The target is a ChrR-like cupin domain-containing protein from Pseudomonadota.

Target sequence: MVALTALLALPSSAGDGSAPEGFVEVPAHAVQWRPHPAVKGAEYAILLGRPDEAQPLVVRIKFPPRARVPPHTHLDARSYTVLAGQWQLGFGREFDTTRLITYEAGSFYRLPAGTPHFQMSGDAGAIIQIESMGPTGTRFFEQ

Starting nanobody, numbered sequentially along the chain: QVQLQESGGGLVQAGGSLRLSCAASGNISSIDDMGWYRQAPGKEREFVAAILGFDFKNYADSVKGRFTISRDNAKNTVYLQMNSLKPEDTAVYYCASGANKYWGQGTQVTVSS

Predicted complex (target, then binder):
Amino acid sequence: MVALTALLALPSSAGDGSAPEGFVEVPAHAVQWRPHPAVKGAEYAILLGRPDEAQPLVVRIKFPPRARVPPHTHLDARSYTVLAGQWQLGFGREFDTTRLITYEAGSFYRLPAGTPHFQMSGDAGAIIQIESMGPTGTRFFEQ
Amino acid sequence: QVQLQESGGGLVQAGGSLRLSCAASGNISSIDDMGWYRQAPGKEREFVAAILGFDFKNYADSVKGRFTISRDNAKNTVYLQMNSLKPEDTAVYYCASGANKYWGQGTQVTVSS
């Protein structure tokens, strides 16, 4: 039996100047912010995907000044980009400001799934973008 | 490589208003935040207000509802409208940007009782 291996390249509709199928855009003024369920005063926006589905997820979070995210882990690996202000990261199961690493706007890091960590925004707050492959999850440690 | 210039400070009676301005120049495409800190005599410098990214505004709890930060993108200028001023608002006000990499010289605000 001979397997059929021919793949046909289809013409792209983007060649006529129109947006291609699957094109997604969120201009800065159109970002829809919602209250963050776990961090008081923070807001998030989903730019792409759904947290509970196995697909690419893009989320932005804006943090008020000196917001603390207690020690936790994620089900998913996450890539972080700092868009504005300062964002601080520490590793471990106990919040310890002396172990925070400070990242300025433009910084990038990728956090492996299951890594115990904690975070804090700077004096003026922060805006970060998080990218991952869903499904996502977060589990906080007690004290 | 970014220069910040404050203006608009002065003497005002309690309950009054002032508007501070901070104009940015130089390599301004390298910054994504602008805001205000203040330092009263004998105290540490403290955060007052900032605009991050497109339009994310943050305020210290002590000034919420009384101070309003705004931006004129065409002039690369940030404003701090200070209403209902109190004697405890007396301080040197500093403009800051680039995650506190760049600072202005400061402008004195004095609120008399």

Every structure and binding effect described here is a computational prediction, not a measurement.

Within the binder, changing F to E at position 56 and N to L at position 58 greatly decreases predicted affinity. In the parent, here the starting nanobody, F56 in CDR2 packs against the target's K62, F63 and I127, while N58 touches its P65 and hydrogen-bonds to its A124 backbone. The new design has no reliable pose. Losing either the ring or the amide could be responsible.

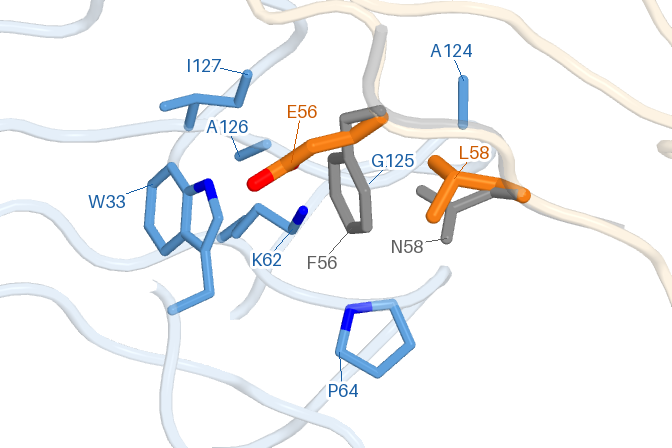
F56E and N58L laid onto the parent's pose near target K62, A124 and I127, with old side chains gray, new ones orange and target residues blue. The close-ups each come from a single predicted structure, whose polar contacts are dashed; some don't hold up in repeat predictions, and the text doesn't count them.

According to the structural model, A to S at position 99 increases binding. This CDR3 residue keeps its backbone hydrogen bond to the target's Q86, packs against E104 instead of Q86, and adds hydrogen bonds to the backbone of G85 and A105. A small hydroxyl seems to suit these exposed backbone groups. S99 is carried forward.

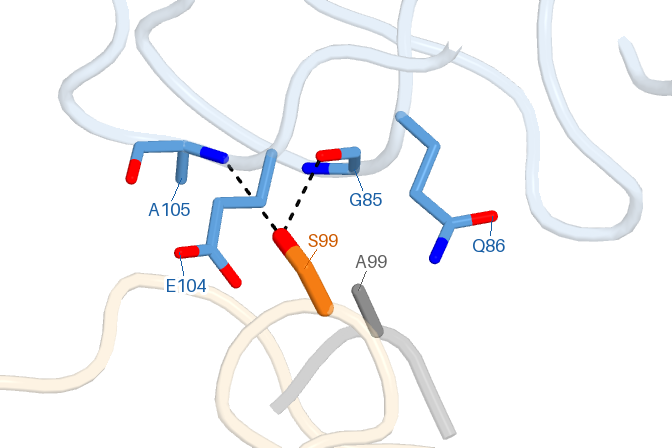
A99S beside target G85, Q86, E104 and A105.

With L to I at position 52, the binder likely ranks far below the parent. I52 keeps leucine's contacts with the target's A84, A124, G125 and A126 but loses I127. The binder's S99 regains packing on Q86 and loses its bond to A105. These modest changes do not readily explain so large a drop.

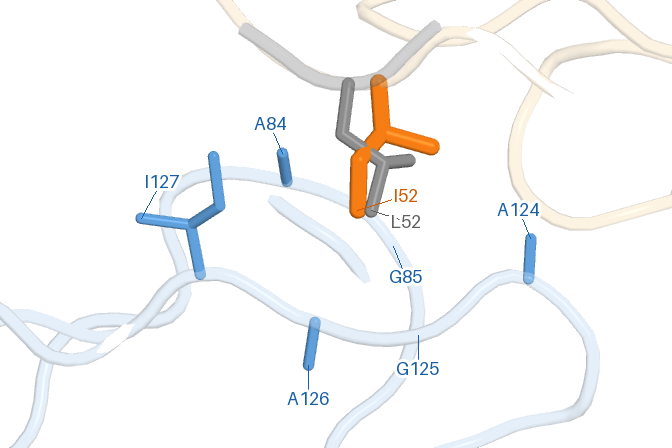
L52I among target A84, A124, G125, A126 and I127.

With N to Y at position 58 and S to N at position 99, the binder is expected to bind much less avidly. No dependable pose emerges. Both substitutions enlarge a residue that hydrogen-bonds to target backbone, at A124 for N58 and at G85 and A105 for S99, so either could spoil a close fit.

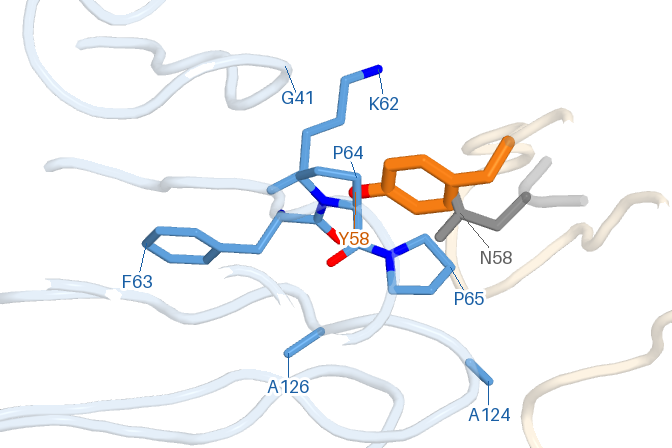
N58Y near target P64, P65 and A124.

Changing F to Y at both positions 54 and 56 increases the binder's predicted affinity. Y56 keeps its packing on the target's K62, F63 and I127 and adds a hydrogen bond to the F63 backbone. Residue 54 moves from the target's A28 and H29 to L83 and I127, and the binder's framework Y37 gains a hydrogen bond to D123. Meanwhile, binder L52 trades A126 and I127 for G85, and S99 loses its G85 bond but packs on Q86. The new hydrogen bonds may help, though neither substitution can be credited alone. Both enter the parent.

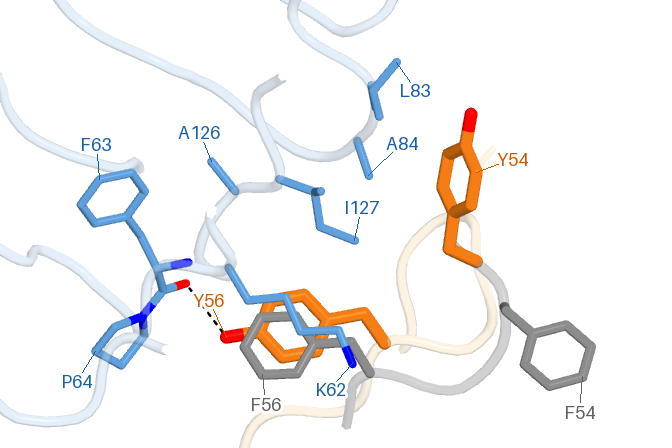
F54Y and F56Y with target K62, F63, L83 and I127.

In the model, Y to F at position 56 with S to D at position 99 sharply decreases binding. F56 retains the ring contacts but cannot bond to the target's F63 backbone. D99 gives up packing on Q86 and only grazes E104, whose like charge may repel it. The pose shifts, separating binder Y37 from target D123 and binder Y54 from target L83.

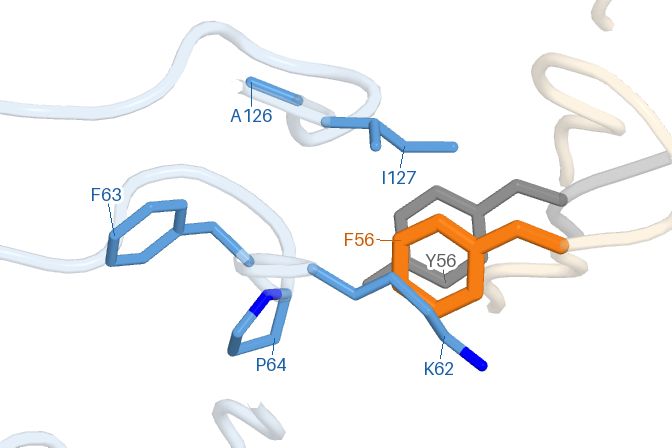
Y56F beside target K62, F63 and I127.

With Y to F at position 56 and S to E at position 99, the binder likely ranks well beneath the parent. Its placement on the target is uncertain. The hydroxyl that bonds to the target's F63 is again missing, and another acid is introduced near its E104. The two effects cannot be separated.

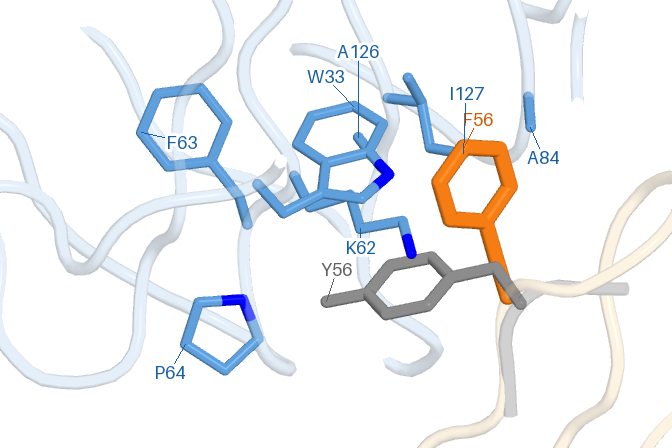
Y56F laid onto the parent's pose near target K62, F63 and I127.

With L to I at position 52 and Y to G at position 54, the binder is predicted to bind more avidly. I52 keeps the target's A124 and G125 and exchanges G85 for A84 and A126. G54 gives up tyrosine's contacts with L83 and I127 and makes no lasting ones of its own. Isoleucine fared badly alongside F54 and F56, so its value seems to depend on its neighbors. Glycine may give the loop room to seat the branched side chain. Both substitutions are carried forward.

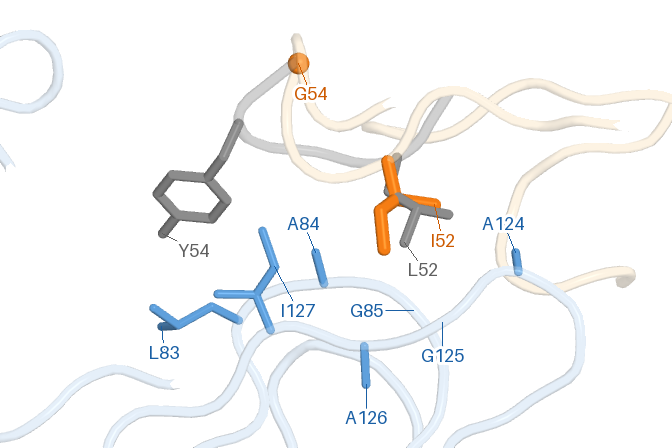
L52I and Y54G near target L83, A84, A124 and A126.

Within the binder, Y to T at position 56 decreases predicted affinity. T56 packs on and hydrogen-bonds to the target's K62, but loses I127 and both the packing and the bond at F63. Binder I52 also loses target A124. A hydroxyl on a short side chain apparently cannot replace the reach and surface of the ring.

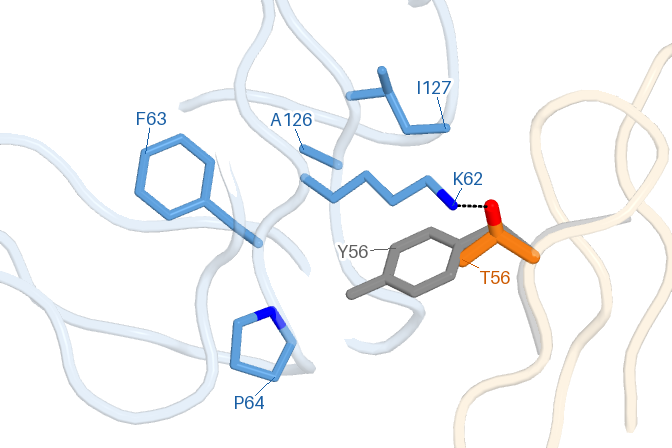
Y56T near target K62, F63 and I127.

According to the model, Y to L at position 56 with N to I at position 58 greatly decreases binding. The complex cannot be placed with confidence. Neither new side chain can hydrogen-bond, which probably forfeits the parent's bonds to the target backbone at F63 and A124.

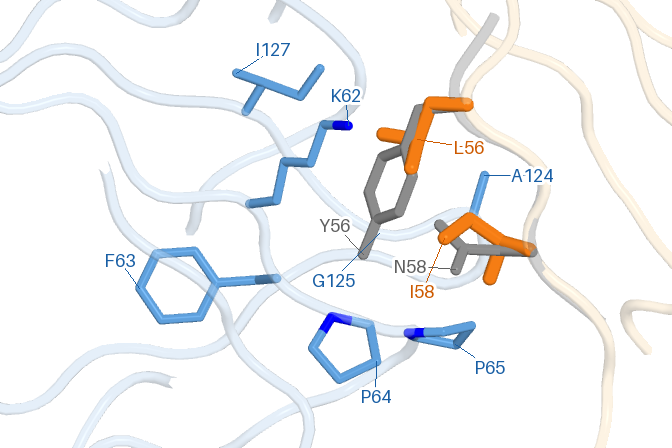
Y56L and N58I laid onto the parent's pose near target F63, P65 and A124.

With Y to R at position 59, the binder likely ranks below the parent. Y59 only brushes the target's P65, and R59 has no persistent target contact. So small a contact change does little to explain the result.

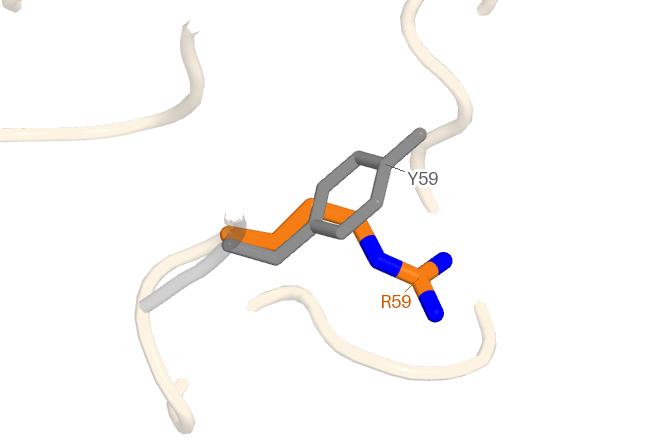
Y59R, with no target residue close enough to be drawn.

With D to F at position 32 and N to L at position 58, the binder is expected to bind far less avidly. In the parent, D32 in CDR1 lies only lightly against the target's L83 and A84. No trustworthy pose shows whether a ring fits there. Leucine also removes the amide that reaches the target's A124, a loss shared with earlier weak designs.

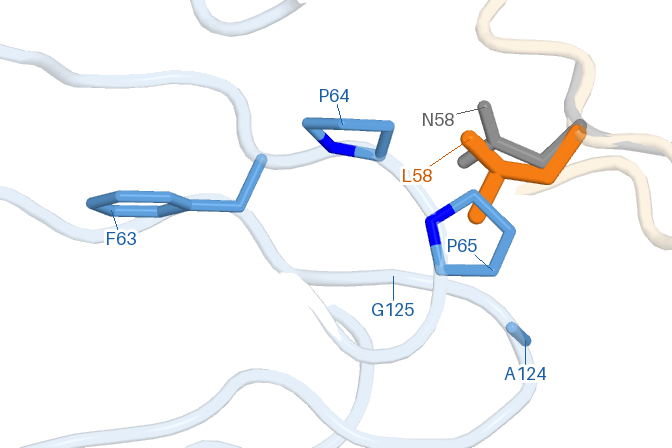
N58L laid onto the parent's pose near target P65 and A124.

Changing I to T at position 52 sharply decreases the binder's predicted affinity and leaves its pose unresolved. I52 covers the target's A84, A124, G125 and A126. Threonine keeps the branching but is smaller and polar, which suggests that this patch of small residues needs nonpolar bulk against it.

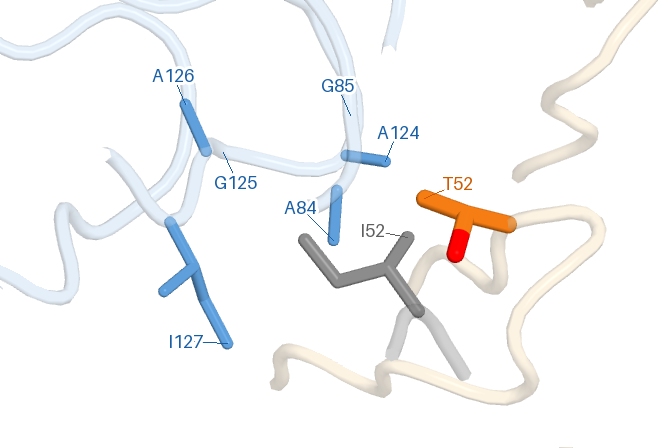
I52T among target A84, A124, G125 and A126.

In the structural model, I to F at position 52 with S to A at position 99 strongly decreases binding. No convincing pose is found. A ring may be too large for the space by the target's A84 and A124, while alanine removes the hydroxyl from a residue lying against Q86 and E104. Reversing the earlier gain at position 99 may contribute.

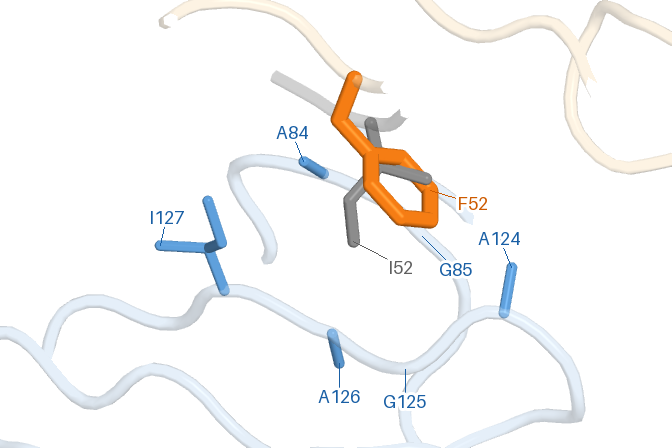
I52F laid onto the parent's pose near target A84, A124 and A126.

With G to L at position 53 and Y to F at position 56, the binder likely ranks far below the parent. This design also lacks a reliable pose. G53 just skirts the target's A84 and I127, where leucine could crowd the interface or strain the loop, and F56 cannot make the bond to the F63 backbone.

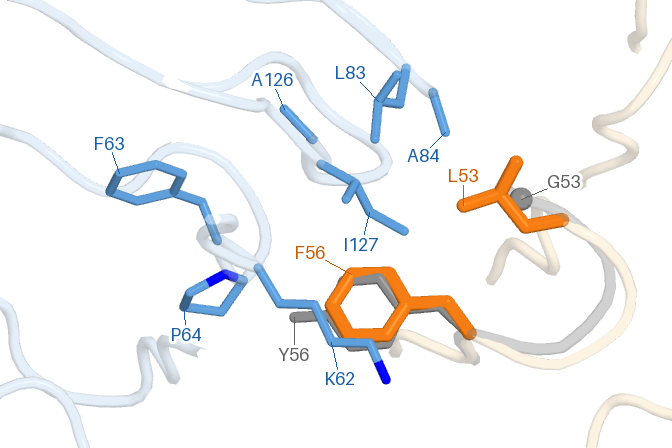
G53L and Y56F laid onto the parent's pose near target F63, A84 and I127.

The best design overall carries I52, G54, Y56 and S99. It is predicted to bind far better than the starting nanobody, with a confidently modelled interface.

Final sequence: QVQLQESGGGLVQAGGSLRLSCAASGNISSIDDMGWYRQAPGKEREFVAAIIGGDYKNYADSVKGRFTISRDNAKNTVYLQMNSLKPEDTAVYYCASGSNKYWGQGTQVTVSS

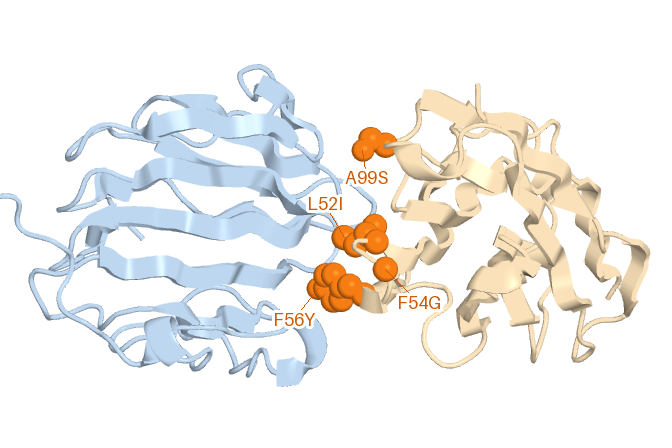
The final complex, with the target pale blue, the binder pale orange and side chains that differ from the start as orange spheres.

Against this target, the predictions favor an interface built around CDR2. Binder position 52 suits a medium aliphatic side chain over the target's A84 and A124 to A126, with isoleucine favored in the company of G54 and Y56. Position 56 suits tyrosine, which packs on the target's K62, F63 and I127 and bonds to the F63 backbone. N58 supplies an amide for the target's A124 backbone. Every design replacing it fares much worse, although each also carries a second substitution.

Outside CDR2, the predictions favor a small polar serine at binder position 99, against the target's Q86 and E104. Framework Y37 and F47, never varied, complete the interface, with Y37 bonding to the target's D123 and F47 packing on its P65, D123 and A124.

The predictions argue against threonine at binder position 52 or 56 and arginine at 59. On the less direct evidence of paired substitutions, they also discourage a ring at 52, bulk at 53, and acidic or larger residues at 99.